# Fitting a minibinder to a phage head-tail connector protein

The surface this binder covers, on a phage head-tail connector protein from Bacillota, is mostly the side of a helix, with exposed leucines and tyrosines among polar residues. Beside it lie a phenylalanine from another helix and an arginine-bearing loop. The 94-residue minibinder lays its second and third helices across this patch.

Target sequence: MLSLDTVKEFLRIDHNEEDGYLSVLLLLAKELCENYLRISPLDDEKECIRQAQLLVISHFYERRDGTPVPSAVYRLLDAYRNEVF

Starting binder: SEKAEVKRQFNEFVAALEKNENDFMAVIEIIFRFVARMAHEGKLTDENAKEVILIVKEVSKSRNPAKVIKTATKVIAKYLAENLKKKAKKKHHH

A model of the two together, with the target as the first chain:
């Protein structure tokens, strides 16, 4: 499971004031990836899955609402599926 | 007014969920965007984050978008009503 500490390191966050929000983003990212790939649990050791989660979390953490999930998230998840075949 | 604006945002959220009720991925993305908006507006508290987590788990568990939309609507309506009252005043930085 991608950790809150890893997310905070990626986003360069050095405080705890948004841990609740980041935890929600973590859960949403997990659910998005699991439902897209139709697997549970995620293979968190695969770099493309880790990067897909970090990318969608970063997107919503740094941007105002109105911008959809970046297509790069789904391309990373597709790369995972191609590796498994 | 601010009360009317909150109602409009809530109605937009519910309409988006209903329009996409048979598209599980779209429902997840709509929840992402709404949660991000609440957080950027300073309206996501630890208490209501737990309620959003329950919505997301219901989405994954039920695989019944209509049930998920009904649950999400109730939780979000409760959150918006509380935020308009006193709970917004409790949000201060120490």
């Amino acid at each position: 499971m991608l950790s809150l500490d890893t997310v905070k390191e990626f986003l360069r966050i050095d405080h705890n004031e948004e841990d609740g929000y980041l935890s929600v983003l973590l859960l949403l990212a997990k659910e998005l990836c699991e439902n897209y790939l139709r697997i549970s649990p995620l293979d968190d050791e695969k770099e493309c899955i880790r990067q897909a989660q970090l990318l969608v979390i970063s997107h919503f953490y740094e941007r105002r609402d109105g911008t959809p999930v970046p297509s790069a998230v789904y391309r990373l998840l597709d790369a995972y599926r191609n590796e498994v075949f | 007014s601010e009360k009317a604006e909150v109602k409009r945002q809530f109605n937009e959220f519910v309409a988006a969920l209903e329009k996409n009720e048979n598209d599980f991925m779209a429902v997840i993305e709509i929840i992402f965007r709404f949660v991000a908006r609440m957080a950027h507006e300073g309206k996501l508290t630890d208490e209501n984050a737990k309620e959003v987590i329950l919505i997301v788990k219901e989405v994954s568990k039920s695989r019944n978008p209509a049930k998920v939309i009904k649950t999400a609507t109730k939780v979000i309506a409760k959150y918006l009503a509380e935020n308009l009252k006193k709970k917004a005043k409790k949000k201060h930085h120490h």

All structures and effects here come from computer prediction, and none has been confirmed by experiment. Each mutant is built on the running best and compared with it. Mutations always refer to the binder.

## Helix 2 and its neighbors

What is the predicted effect of A36G with I53V on binding?

Result: Negative. In the starting binder, A36 rests on target F60 and I53 on target L27. The mutant cannot be placed with confidence. Both mutations remove nonpolar surface, and glycine also tends to destabilize helices, so either could be responsible.

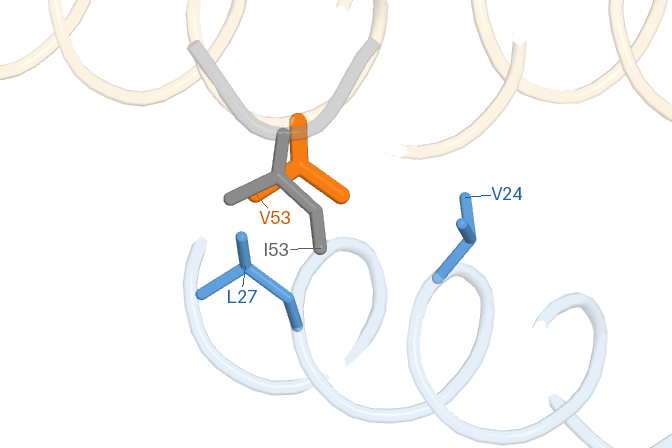
I53V near target V24 and L27, with the old side chain in gray, the new one in orange and target residues in blue. Each close-up shows one of several predicted models, with close polar atoms joined by dashes; the text follows the consensus of the predictions, so the two can differ.

Would you expect E29F with H40D to loosen the binder's hold?

Result: Yes, the predicted hold is far looser. Binder E29 touches target V69 and hydrogen-bonds to target Y74, while binder H40 lies against target R64. Phenylalanine cannot make that hydrogen bond, and aspartate has no ring to offer. With no reliable model of the mutant complex, these remain possible explanations.

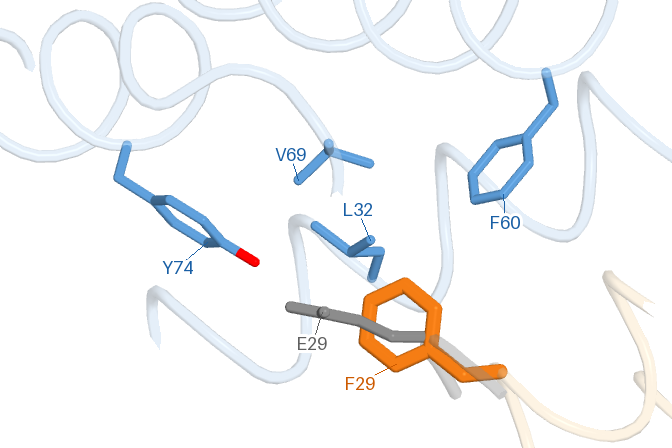
E29F with target L32, F60, V69 and Y74.

Would swapping the running best for the I28L, I31H mutant improve predicted binding?

Result: Yes, a large improvement. The mutated residues themselves touch less: binder position 28 keeps target N35 but loses target L32, and position 31 goes from grazing target L28 to having no steady partner.

However, the whole binder shifts. Its F32 gains target E31, its R33 hydrogen-bonds to the backbone of target T67, and its H40 reaches target Y21. Meanwhile, binder F32 leaves target L25 and A29, and binder M25 leaves target N35. The new seating plausibly explains the gain, though neither mutation can be credited alone. This mutant becomes the running best.

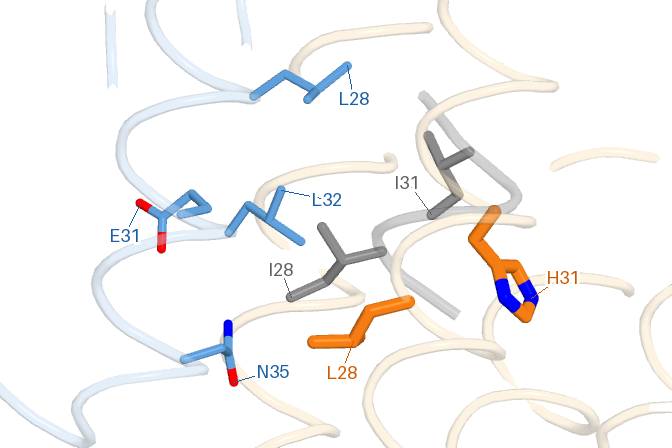
I28L and I31H with target L28, E31, L32 and N35.

Compare the R33K, R63K mutant with the running best: which is predicted to bind more tightly?

Result: Neither; they look equivalent. Binder K33 keeps the arginine's contacts with target G66 and T67, adding target F60 and a hydrogen bond to the G66 backbone. In a binder loop, R63 hydrogen-bonds to the backbone of target N35 but also presses against the like-charged target R38. K63 has no lasting contact, so gains and losses may cancel. The running best stays.

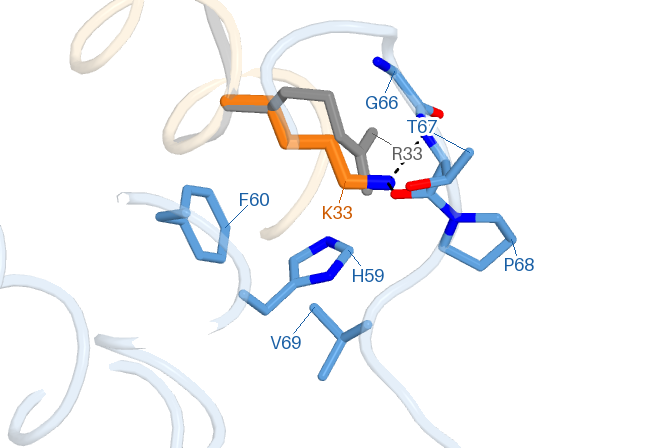
R33K with target F60, G66 and T67.

What do F32N and D46P together do to predicted binding?

Result: The effect is neutral. Binder F32 touches target L28, E31, L32 and F60, and the smaller asparagine keeps only L28 and F60. At binder position 46, proline retains target G20 but gives up V24. Those lost contacts appear dispensable, though the pair earns no place in the running best.

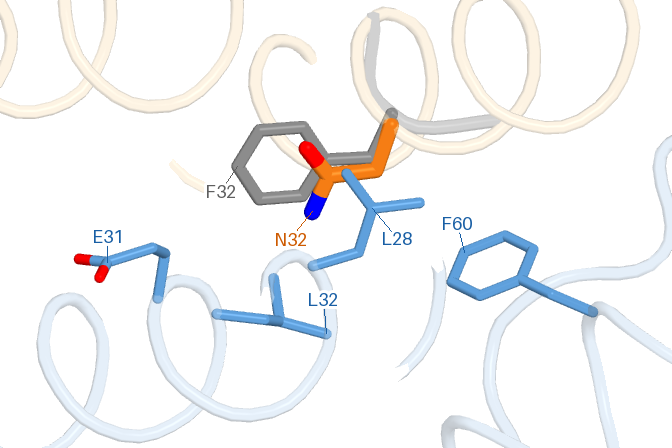
F32N with target L28, E31, L32 and F60.

## Along the target's Y21, F60 and R64

Would you expect A36V with H40F to loosen the hold?

Result: Yes, it loosens in the prediction. Binder A36 only brushes the target, whereas valine presses on target F60 and R64. Binder H40 spans target Y21 and R64, but phenylalanine keeps only R64. Binder R33 also loses its hydrogen bond to target T67. Added bulk at 36 may nudge the helix, or the lost Y21 contact may matter more.

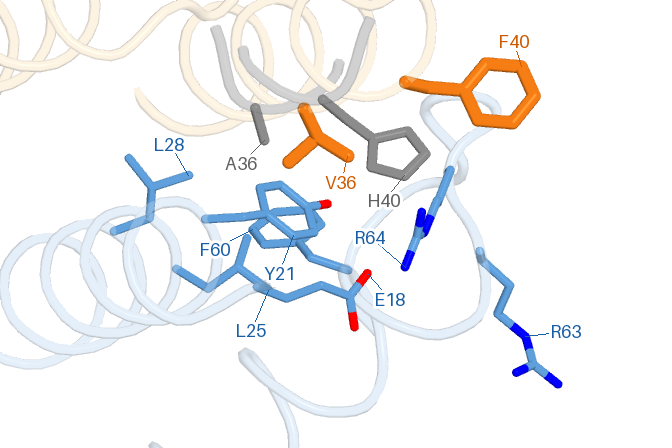
A36V and H40F with target Y21, F60 and R64.

Would adopting R33Q improve predicted binding?

Result: Yes, an improvement. Binder R33 touches target G66 and hydrogen-bonds to the T67 backbone. Glutamine instead lies against target F60 and R64 and bonds to the G66 backbone, while the backbone of binder A36 gains a hydrogen bond to target Y21. A neutral side chain probably sits more comfortably beside target R64, which would also fit lysine's earlier failure to help. R33Q joins the running best.

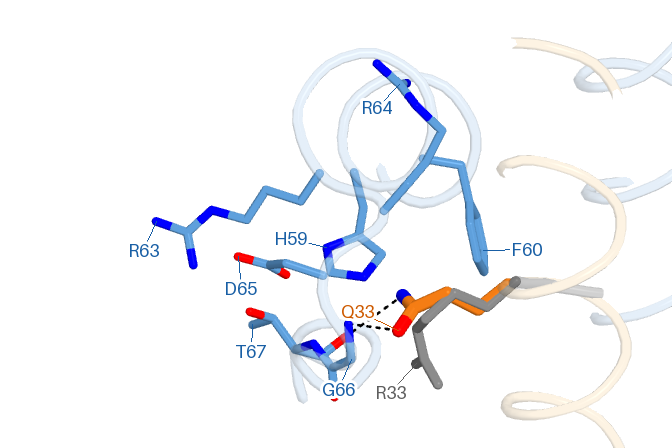
R33Q with target F60, R64, G66 and T67.

Which is predicted to bind more tightly, the Q33R, R37I mutant or the running best?

Result: The running best does. The restored arginine hydrogen-bonds to target H59 and to the backbone of target R63, D65 and T67, but loses the glutamine's contact with R64. Binder I37 hardly reaches target R64, which R37 lies against, and the bond from binder A36 to target Y21 disappears. Extra hydrogen bonds do not guarantee a better design.

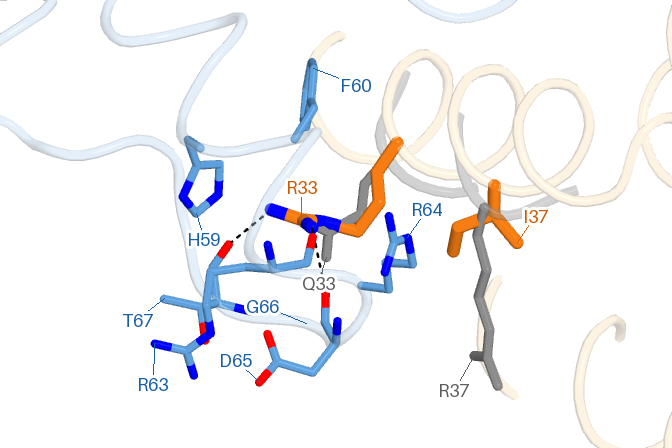
Q33R and R37I with target H59, F60, R64 and nearby loop residues.

What is the predicted effect of H40N?

Result: Negative, and strongly so. Binder H40 touches target Y21 and R64 and hydrogen-bonds to the latter. With asparagine, no dependable binding arrangement emerges. Asparagine can also hydrogen-bond, so the likelier loss is the ring's reach and flat surface.

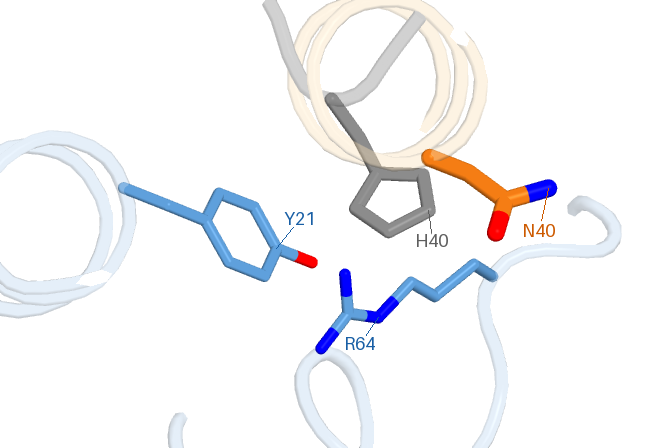
H40N with target Y21 and R64.

Would you expect H40W with D46P to loosen the hold?

Result: No, the pair is predicted to tighten it. Tryptophan gives up the histidine's hydrogen bond but keeps target Y21 and R64 and extends to E18. A broad aromatic ring suits tyrosine and arginine neighbors. Binder P46 again keeps target G20 and drops V24. Elsewhere, binder A36 settles on target F60 and loses its bond to Y21, and binder M25 leaves target L32.

Tryptophan is the likelier contributor, since D46P appeared earlier in a neutral pair, but neither is tested alone. Both mutations are carried forward.

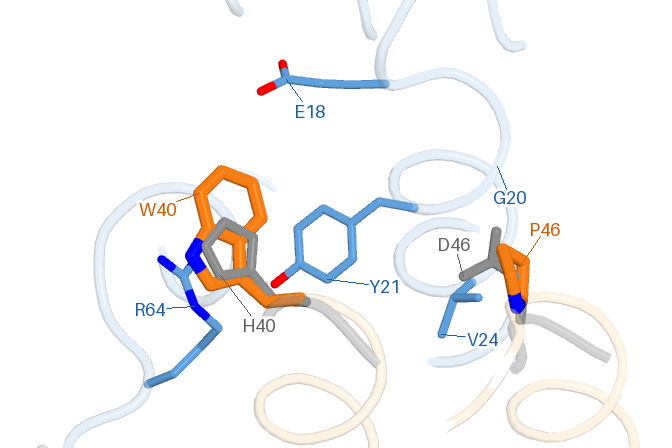
H40W and D46P with target E18, G20, Y21, V24 and R64.

## The face of the target helix

Would swapping in S60A improve predicted binding?

Result: No, it's a lateral change. Binder S60 hydrogen-bonds to target E31 in the starting design, but by now it only grazes target N35. Alanine does the same, so the hydroxyl seems unnecessary. The running best stands.

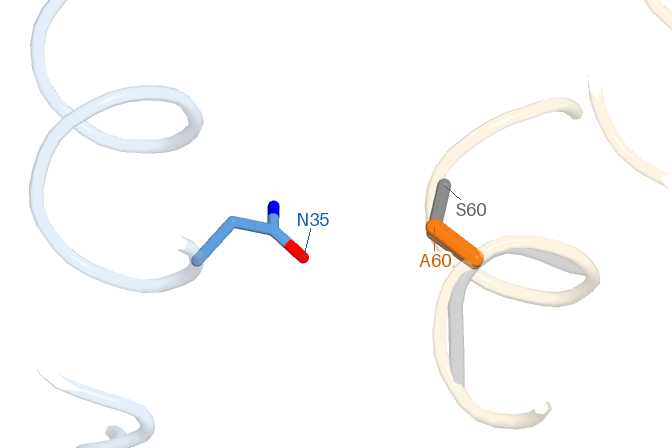
S60A beside target N35.

Compare K50E with the running best: which has the tighter predicted grip?

Result: Neither. At binder position 50, lysine and glutamate both hydrogen-bond to target S23 and lie across V24 and L27. These partners are uncharged, which may be why reversing the charge matters so little. Lysine stays.

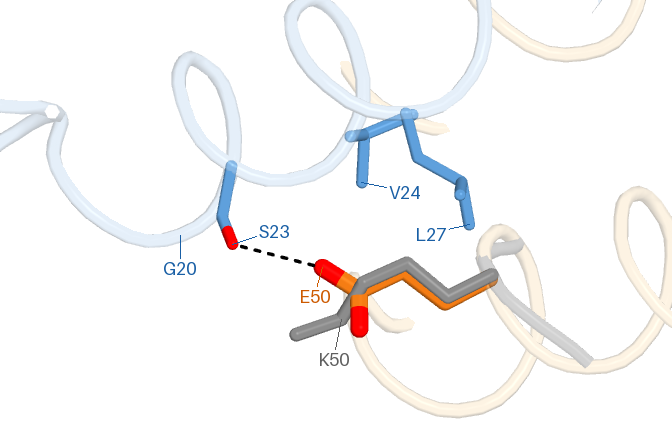
K50E with target S23, V24 and L27.

What is the predicted effect of F32L?

Result: Neutral. Leucine keeps the phenylalanine's contacts with target L28 and L32 and loses E31, while the binder's own L28 picks up target L32. An aromatic ring appears optional here, and the running best is unchanged.

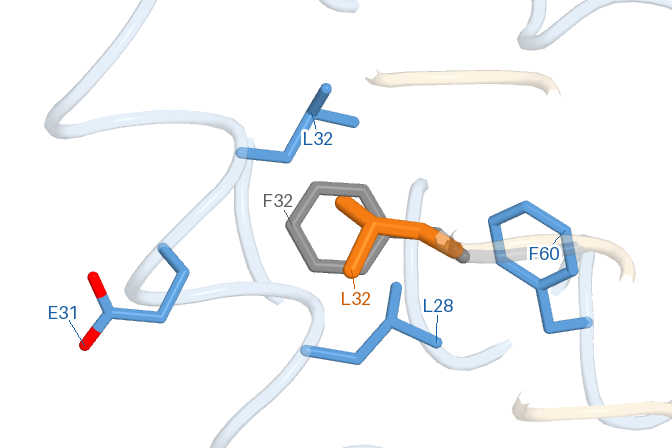
F32L with target L28, E31, L32 and F60.

Would you expect F32Q with P46L to loosen the hold?

Result: No, the modelled hold is about the same. Binder Q32 loses target E31 and L32, but touches L28 and F60 and hydrogen-bonds to the L28 backbone. Binder L46 adds target Y21 to proline's G20 contact. Several other contacts come and go, including a lost bond between binder K50 and target S23. Position 32 again accepts a polar residue, but neither mutation is kept.

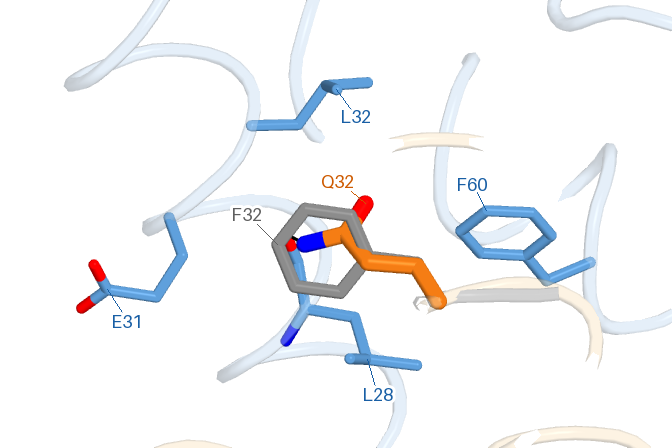
F32Q with target L28, E31, L32 and F60.

Would switching to the P46Q, R63W mutant improve predicted binding?

Result: No, a setback. Binder Q46 keeps target G20 and adds V24. Binder W63 still touches target R38, now without charge repulsion, but loses the arginine's hydrogen bond to the target N35 backbone. That bond also vanished in the neutral mutant containing R63K, so its loss is an incomplete explanation. The contacts leave the cause unsettled.

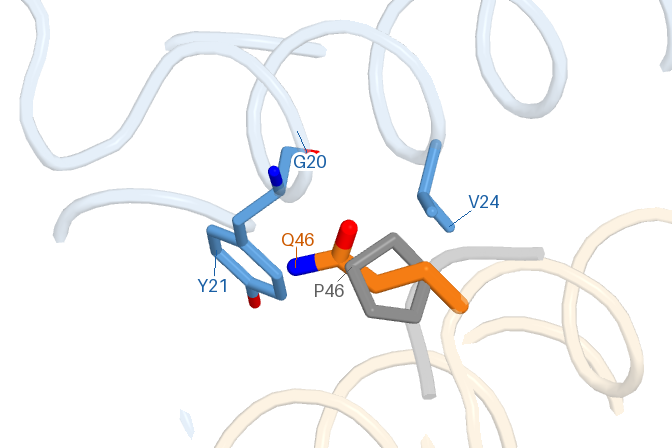
P46Q with target G20, Y21 and V24.

Which is predicted to bind more tightly, the P46L, I53T mutant or the running best?

Result: They look equivalent. Binder L46 extends beyond target G20 to Y21 and V24, and T53 keeps the isoleucine's contacts with target L27, L28 and E31. Threonine is branched like isoleucine, which may be enough to preserve the fit. The running best remains.

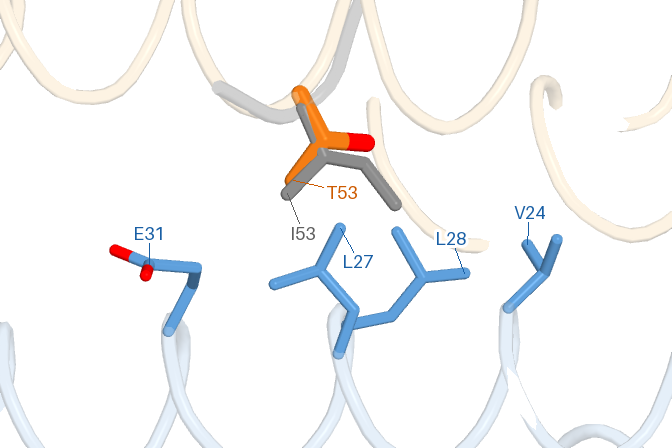
I53T with target V24, L27, L28 and E31.

## Helix 2 beside the target loop

What is the predicted effect of A39V?

Result: Neutral. Alanine and valine at binder position 39 both touch target Y21. Binder M25 gains target L32, while binder A36 and R37 lose target F60 and R64, respectively. The extra bulk seems to redistribute contacts without benefit, so alanine stays.

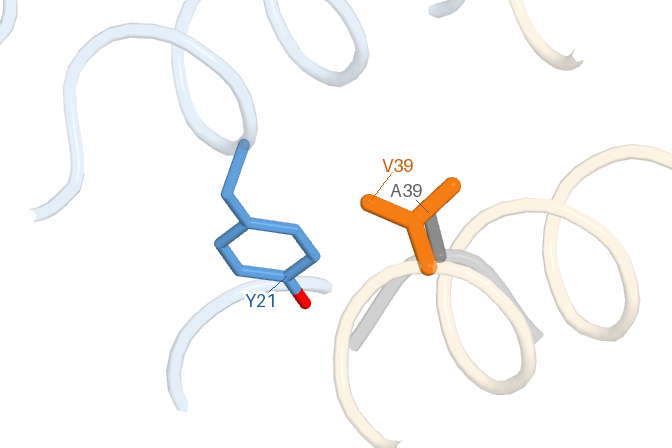
A39V beside target Y21.

Would you expect Q33R with W40H to loosen the hold?

Result: Yes, it is predicted to loosen. Binder R33 keeps target F60 and G66 and bonds to the T67 backbone, but loses R64. Binder H40 keeps target Y21 and R64 but falls short of E18. Binder A36 and R37 also lose target F60 and R64. Reverting both positions supports glutamine and tryptophan as a pair, without separating their shares.

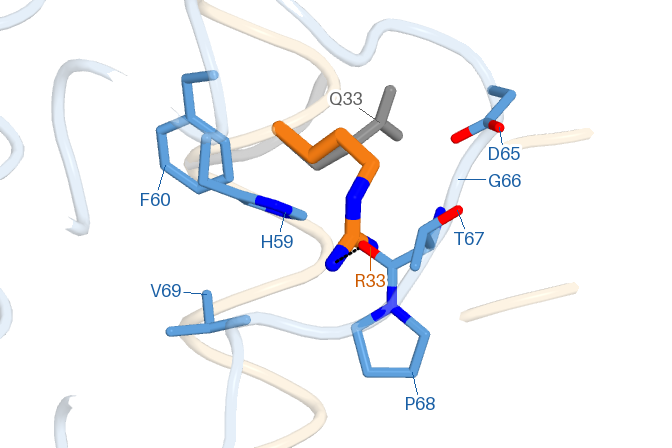
Q33R with target F60, G66 and T67.

## What this target wants

The best design carries I28L, I31H, R33Q, H40W and D46P. It is predicted to bind far better than the starting binder, with a confidently modelled interface.

Final binder: SEKAEVKRQFNEFVAALEKNENDFMAVLEIHFQFVARMAWEGKLTPENAKEVILIVKEVSKSRNPAKVIKTATKVIAKYLAENLKKKAKKKHHH

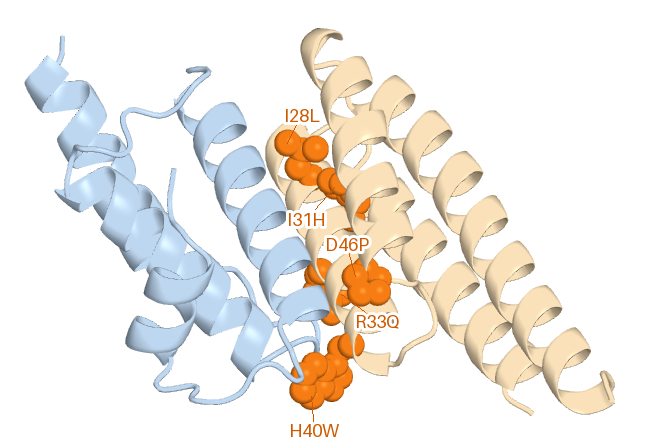
The final complex, with the target in pale blue, the binder in pale orange and side chains that differ from the start as orange spheres.

The predictions favor a binder whose second helix covers target Y21, F60 and R64. Binder position 40 does best with a ring that reaches both Y21 and R64, as histidine and tryptophan do. Position 33 prefers neutral glutamine to arginine. Leucine at 28 and histidine at 31 are favored together, apparently for how they seat the binder. Alanine at 36 and glutamate at 29 are worth keeping, although their replacements were tested only in pairs.

The rest of the modelled interface includes binder F24 and M25 on target N35, binder K50, I53 and L54 on target L27, and a salt bridge from binder K57 to target E31. Binder positions 32, 39, 46, 50 and 60 accept alternatives with little predicted change, as does 53 with threonine.

The predictions argue most clearly against a small polar residue such as asparagine at binder position 40 and a return to arginine at 33. More tentatively, they discourage glycine or valine at 36, phenylalanine at 29, isoleucine at 37 and tryptophan at 63.